# Fitting a minibinder to the helices and loops of Adhaeribacter DinB

The binder covers a patch of the damage-inducible protein DinB from Adhaeribacter where several helices meet two loops, mixing exposed hydrophobic side chains with histidines and charged groups. All structures and binding effects here are computed, not measured.

Target sequence: MKNELSALEKLAAYNYWANNQLLQHLENIPVDIPATALQLFSHLVNAQVIWLSRLENIPILLPLFEVHTLSQCRELHETTSEQLQEYATLNQPELEVEVIYTNTKGEDFSTSVQDILLQVFNHGTYHRAQVARDLRQHNLEPINTDYITYVRSK

Starting binder, 66 residues: SAVSEALDRAYEKHGEDKAELILDVVIVMRGQGMTDEEIEAELEKVENMTDEELLKFAEEYLAKNN

Predicted structure:
Amino acid sequence: MKNELSALEKLAAYNYWANNQLLQHLENIPVDIPATALQLFSHLVNAQVIWLSRLENIPILLPLFEVHTLSQCRELHETTSEQLQEYATLNQPELEVEVIYTNTKGEDFSTSVQDILLQVFNHGTYHRAQVARDLRQHNLEPINTDYITYVRSK
Amino acid sequence: SAVSEALDRAYEKHGEDKAELILDVVIVMRGQGMTDEEIEAELEKVENMTDEELLKFAEEYLAKNN
Repeated sequence: MKNELSALEKLAAYNYWANNQLLQHLENIPVDIPATALQLFSHLVNAQVIWLSRLENIPILLPLFEVHTLSQCRELHETTSEQLQEYATLNQPELEVEVIYTNTKGEDFSTSVQDILLQVFNHGTYHRAQVARDLRQHNLEPINTDYITYVRSK
Repeated sequence: SAVSEALDRAYEKHGEDKAELILDVVIVMRGQGMTDEEIEAELEKVENMTDEELLKFAEEYLAKNN
């Protein structure tokens, strides 16, 4: 069983690694990072918080576009990325449970635990790529967080 | 910040399915060197748009500037 992670478990572990690699990179830049890069990373972790709040059926108090310090981003990443890994270990019946939630317009939705996790992981990949592009546009060294890079680094 | 508050108001008006689109437009605005005040002004216009007007605005903006 030790070598038999599901695809979802692999993606969750990758999400943690990718967020951590990017955050470590940002923390090591010797100058202030671009405002856009911080906004994008803050948005990435805010979305993780919001989706986890829906999974936990607790109130959403964090604004989607709140900008954090890097220290705050680290706390949020470590907590939420780990929680997402825990959810990825659920058995198939639990992954198929529909979560009921309401958006800011008062509309109700039903989405499986599994699809919520997939949404979070795909959303993270999208915004990490935007951070890398923003760093390059500011003449800062980007970092490669491709899934295959993660696989090769093991 | 005033930009992130304006983003949140636009997001609350248009809903989650437009949040990423609005963020993408702001990223283009910053890449063009727009000031925070200019971005806030554009976001106030976005907040006052219908969803249809937003989609047209974003399409023209992103296509022209990407």

Each candidate applies one or more edits to the template, meaning the best binder so far, and is compared with it.

## Helix 1 and the target's F65 loop

Should D8N be made, recognition of the target is predicted to improve. Binder D8 lies against target P63 and F65 and hydrogen-bonds to the backbone of L64 and F65. Asparagine keeps only the F65 contacts, while binder S4 gains a bond to that same backbone. A neutral amide, able to donate as well as accept hydrogen bonds, may suit this loop better than a charge. D8N enters the template.

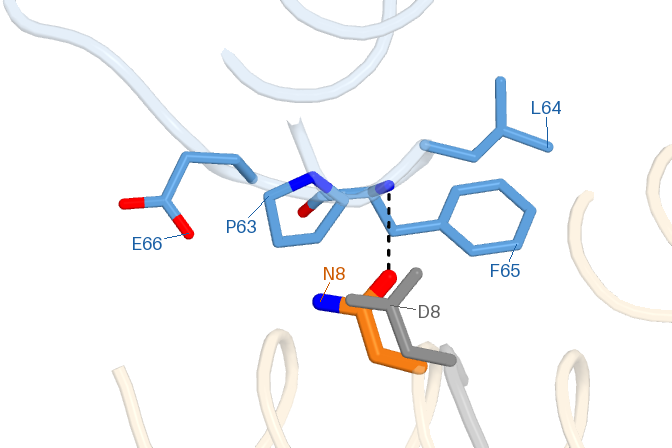
D8N beside target P63, L64, F65 and E66, with the old side chain gray, the new one orange and target residues blue. The close-ups each come from a single predicted structure, whose polar contacts are dashed; only those that persist from model to model count as bonds in the text.

Note re L7Y: greatly weakens predicted affinity. Leucine rests against target F65, and tyrosine reaches Q39 as well. Although other contacts appear, binder S4 loses its hydrogen bond and N8 its packing against F65, suggesting that the ring crowds its neighbours. The template keeps L7.

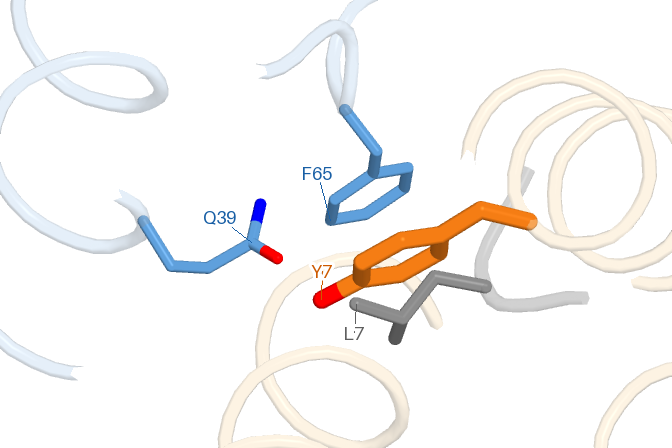
L7Y with target Q39 and F65.

## Helix 2 and its surroundings

The verdict on D24E is essentially unchanged binding in the model. Aspartate hydrogen-bonds to target Y126 and Q130, whereas the longer glutamate holds only Y126. The Q130 bond seems dispensable here, but the edit is not adopted.

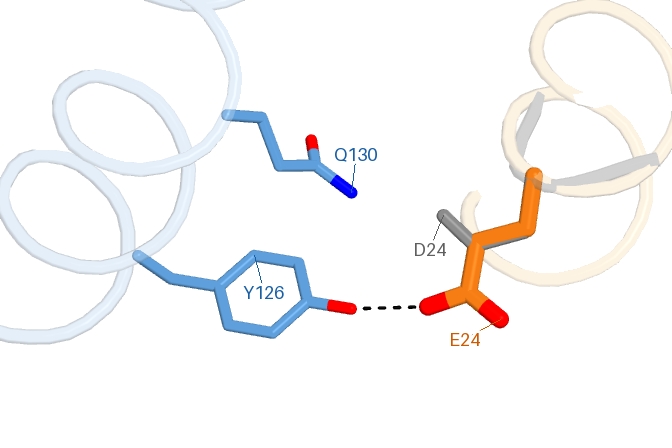
D24E with target Y126 and Q130.

Should E16D, I27T and R30K be made together, predicted recognition deteriorates. Binder D16 keeps the salt bridge to target R54 and adds contacts with N103 and T104, and K30 settles against T36. However, T27 only grazes L40, where isoleucine covers both T36 and L40. That lost hydrophobic packing is a plausible cause, though not isolated. The template stands.

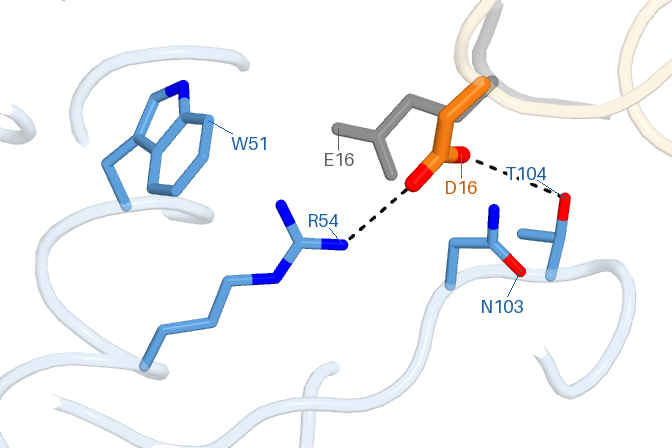
E16D with target W51, R54, N103 and T104.

Note re V3A: weakens computed affinity. Neither side chain makes lasting contact with the target. Binder I27 and R30 pick up target Q39 while S4 loses its bond to F65, so the effect is presumably indirect. V3 stays.

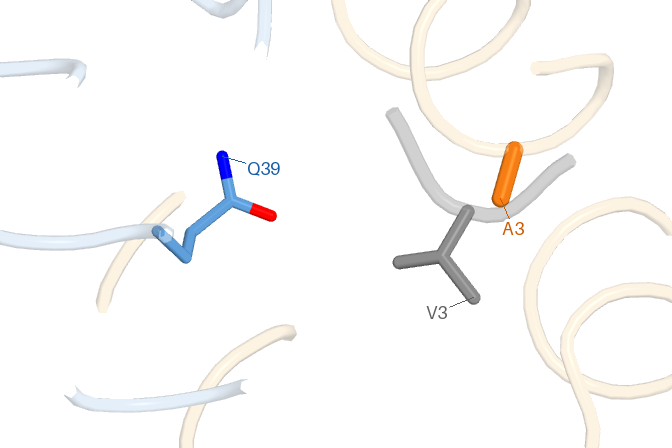
V3A with target Q39.

The verdict on L23E is sharply reduced binding, as modelled. Glutamate meets the same target residues as leucine, L40, H43 and F65, and binder R30 even gains a hydrogen bond to Q39. The likely problem is the cost of stripping water from a carboxylate in a largely hydrophobic site. L23 is retained.

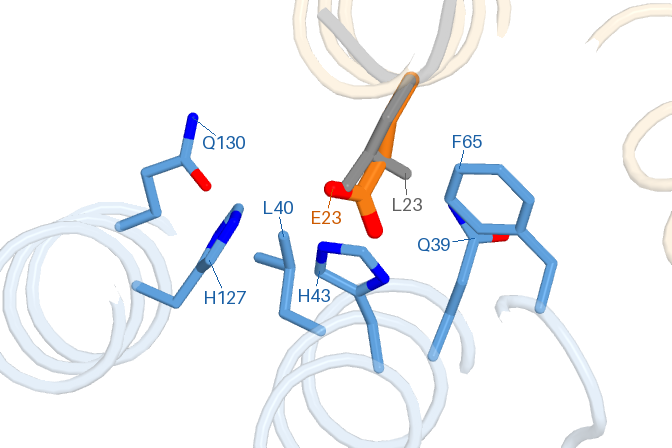
L23E among target Q39, L40, H43, F65, H127 and Q130.

Should H14F, E20R and R30F be combined, recognition is expected to deteriorate severely. Binder position 14 skims target K105 either way, and F30 rests against T36. The conspicuous loss is at E20, whose hydrogen bonds to target H43, H123 and H127 give way to glancing contacts. Arginine probably cannot replace a carboxylate among these histidines, although the other edits may contribute. None is kept.

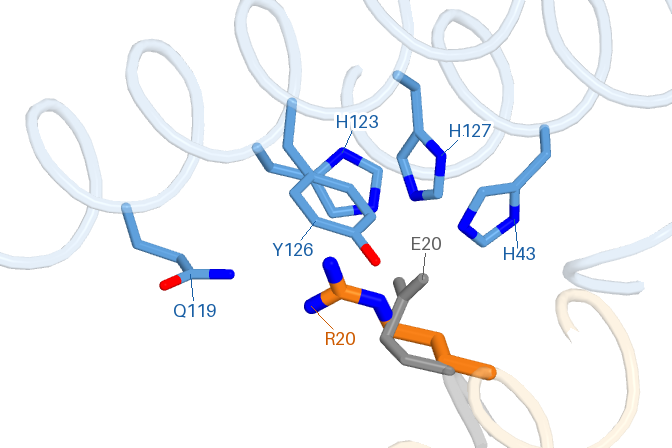
E20R with target H43, Q119, H123, Y126 and H127.

## Helix 4 and the rim of the interface

Note re A63R: leaves predicted affinity about as is. This binder position in helix 4 has no persistent target contact as either alanine or arginine, which fits the indifference. The template is unchanged.

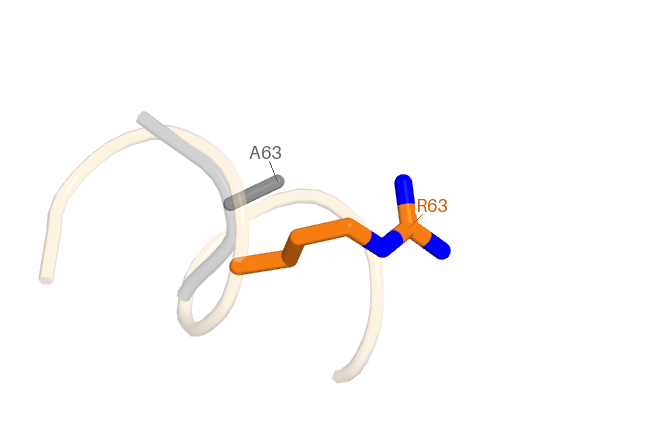
A63R, with no target residue close enough to be drawn.

The verdict on I27K with D51E is greatly reduced predicted binding. In the template, I27 covers target T36 and L40, and binder D51 forms a salt bridge with K105. The candidate cannot be placed reliably, so its contacts are unknown. Putting a charge against L40 looks the more disruptive change, but that is chemical inference. Both edits are dropped.

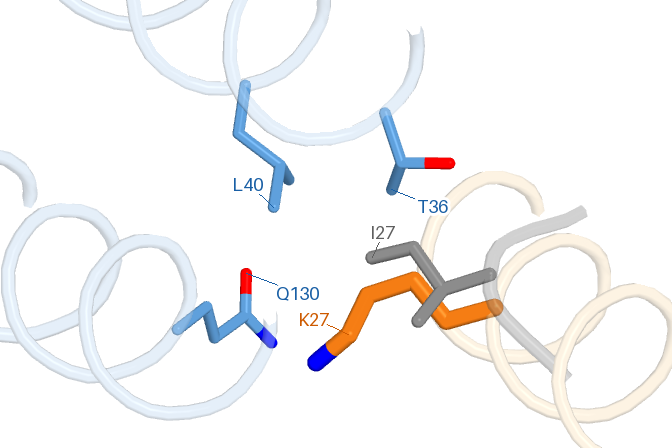
I27K with target T36, L40 and Q130.

## Where helices 1 and 2 meet the target

Should N8K, Y11F and E16Q be made, modelled recognition deteriorates drastically. In the template, N8 bonds to the target's F65 backbone, Y11 lies against L64, F65 and T104, and E16 pairs with R54. The candidate has no trustworthy docked arrangement, so the loss cannot be traced to a particular edit. The template stands.

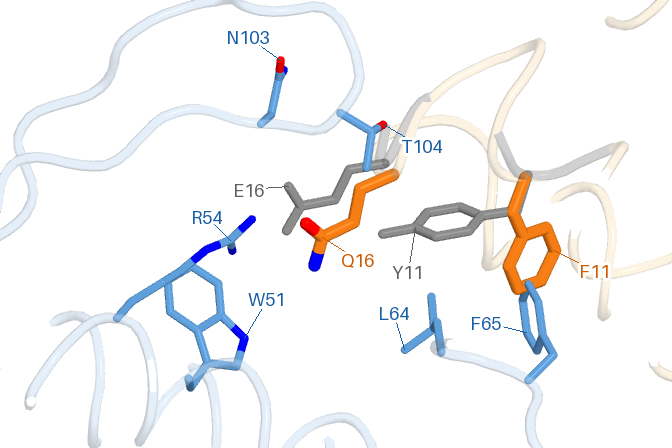
E16Q and Y11F laid onto the earlier design's pose, with target W51, R54, L64, F65, N103 and T104.

Note re Y11V with A19M: greatly weakens expected affinity. Again the placement is too uncertain to read. Valine may be too short to span target L64 and T104 as tyrosine does, and methionine may crowd F65 where alanine fits. Neither edit carries forward.

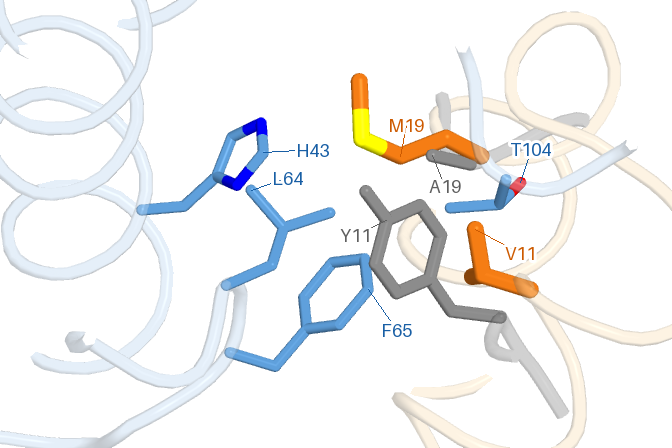
Y11V and A19M with target H43, L64, F65 and T104.

## The main binding face

The verdict on S4A, D24K and I27W is much reduced binding in the prediction. Binder A4 lacks the hydroxyl that bonds to the target's F65 backbone, and K24 merely brushes Y126, giving up aspartate's bonds to Y126 and Q130. W27 keeps L40 but trades T36 for R133 and D134. The lost hydrogen bonds could explain the result, as could the added bulk. All are discarded.

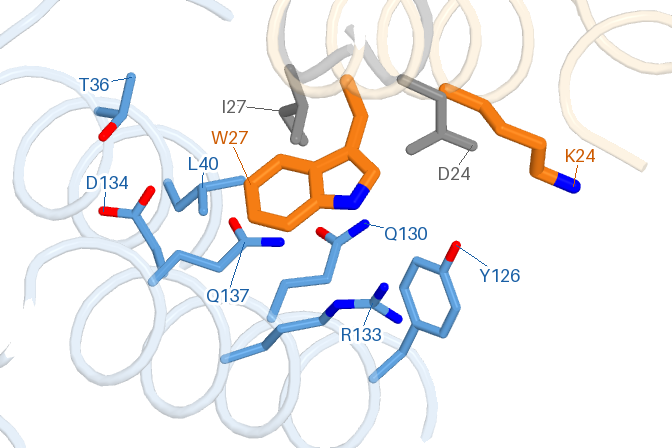
I27W and D24K with target T36, L40, Y126, Q130, R133, D134 and Q137.

Should E16W, L23F and E44D be made, recognition is predicted to improve greatly. Binder W16 gives up the salt bridge to target R54 and nestles among A47, W51, L64 and H123. F23 keeps leucine's partners and adds Q39 and H127, while position 44 stays away from the target. Binder N8 and Y11 also gain hydrogen bonds to target L64 and T104, and D24 now packs against Y126. The aromatic rings probably bury more surface, though their shares cannot be separated. All three edits enter the template.

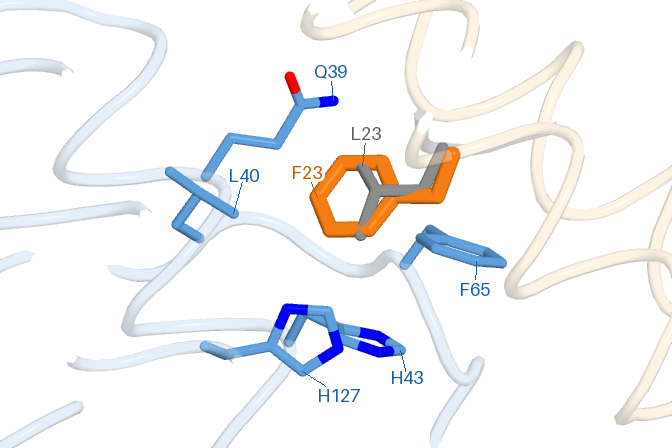
L23F with target Q39, L40, H43, F65 and H127.

Note re A19S with D24E: greatly weakens computed affinity. The binder shifts on the target, position 19 moves from target F65 to L64, and E24 loses hold of Y126 and Q130. Binder Y11 also lets go of F65 and T104. D24E alone was tolerated on an earlier template, so the new background or the pairing may be responsible. Neither is adopted.

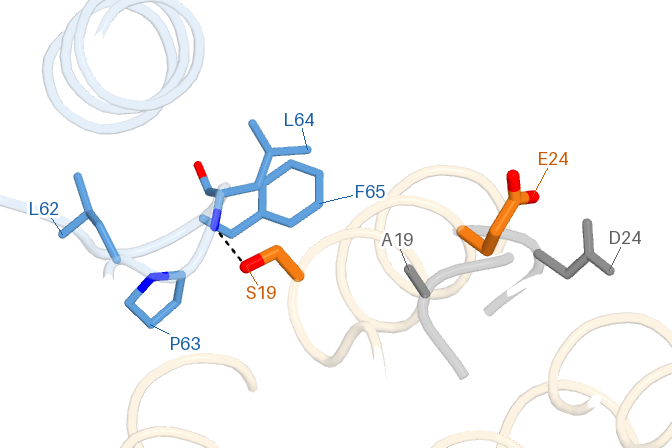
D24E and A19S, with the old binder laid onto the new pose, near target L62, P63, L64 and F65.

The verdict on A19S with M49L is roughly unchanged predicted binding. Serine stays against target F65 as alanine does, position 49 remains off the interface, and binder R30 gains packing against T36. Serine thus seems tolerable, which points to D24E or the pairing in the previous candidate. The template stays as it is.

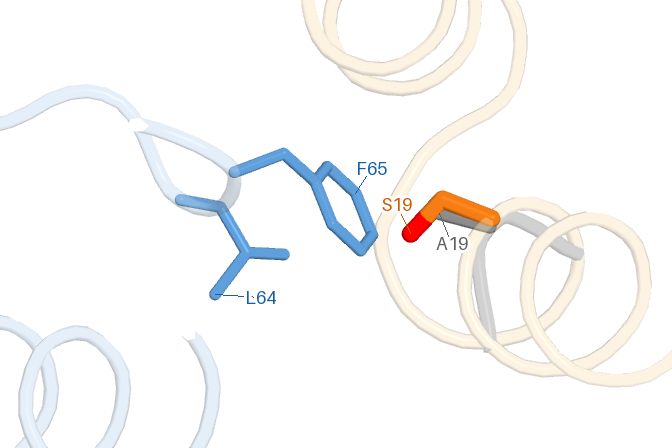
A19S with target L64 and F65.

Should I22L and R30A be made, modelled recognition improves. Binder position 22 has no regular target contact before or after. A30 gives up arginine's hydrogen bonds to target T36 and Q39, while binder I27 gains packing against T36 and Y11 loses it against F65. These contacts do not readily explain the gain, which could come from either edit. Both join the template.

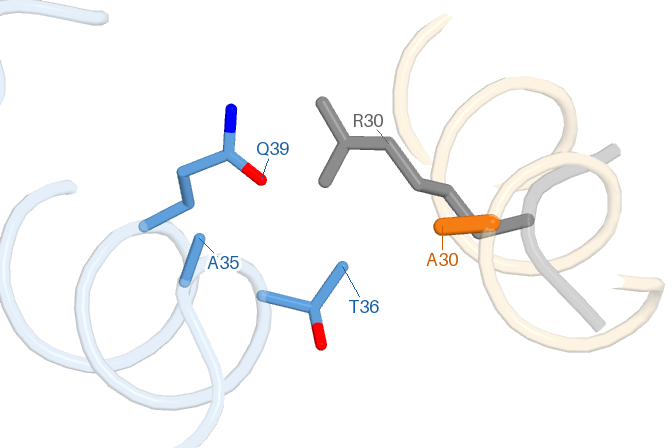
R30A with target A35, T36 and Q39.

Note re W16F, E20A and F23M: greatly weakens predicted affinity. Of tryptophan's target partners, F16 retains only L64. Binder A20 cannot bond to the histidines, and M23 no longer reaches Q39 or H127. Binder S4 loses its hydrogen bond and D24 its hold on Y126. With so much removed together, no single cause can be assigned. The template stands.

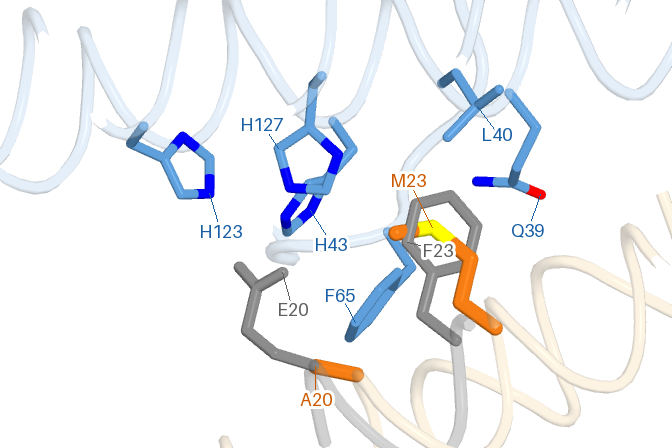
F23M and E20A with target Q39, L40, H43, F65, H123 and H127.

The verdict on L7V, W16L and G31L is far weaker binding in the model. Binder V7 still meets target F65, and L31 adds contact with Q137 and H138. L16, however, only skims L64, leaving A47, W51 and H123, and binder D24 loses packing against Y126. Vacating the tryptophan's site is the likeliest explanation, though it is not tested alone. These edits are dropped.

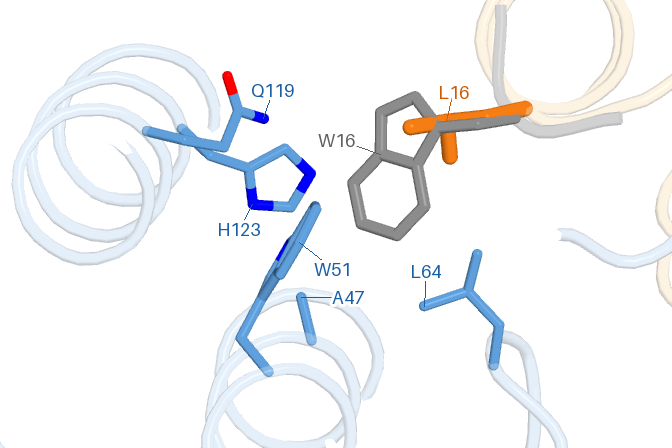
W16L with target A47, W51, L64, Q119 and H123.

## What this surface wants

The best design carries D8N, E16W, I22L, L23F, R30A and E44D. Its interface is confidently modelled, and it is predicted to bind far better than the starting design.

Final sequence: SAVSEALNRAYEKHGWDKAELLFDVVIVMAGQGMTDEEIEAELDKVENMTDEELLKFAEEYLAKNN

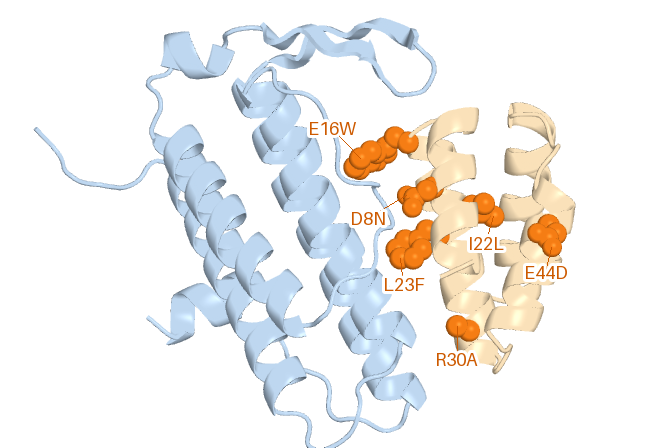
The final complex, with the target pale blue, the binder pale orange and side chains that differ from the start as orange spheres.

The predictions favor aromatic anchors on binder helix 2: tryptophan at 16 against target A47, W51, L64 and H123, and phenylalanine at 23 against L40, H43 and F65. Between them, E20 supplies a carboxylate to target H43, H123 and H127. Further along, D24 bonds to Y126 and Q130, and I27 covers T36 and L40. Position 30 can do without a long polar side chain.

Around the target's F65 loop, they favor S4 and a neutral N8 for backbone hydrogen bonds, leucine at 7 and a small residue at 19, with Y11 spanning target L64 and T104.

The clearest things to avoid, each tested alone, are glutamate at binder position 23, tyrosine at 7 and alanine at 3. Combined edits also argue, less directly, against shrinking W16, replacing E20 or Y11, putting lysine at 24, and making position 27 polar or much bulkier.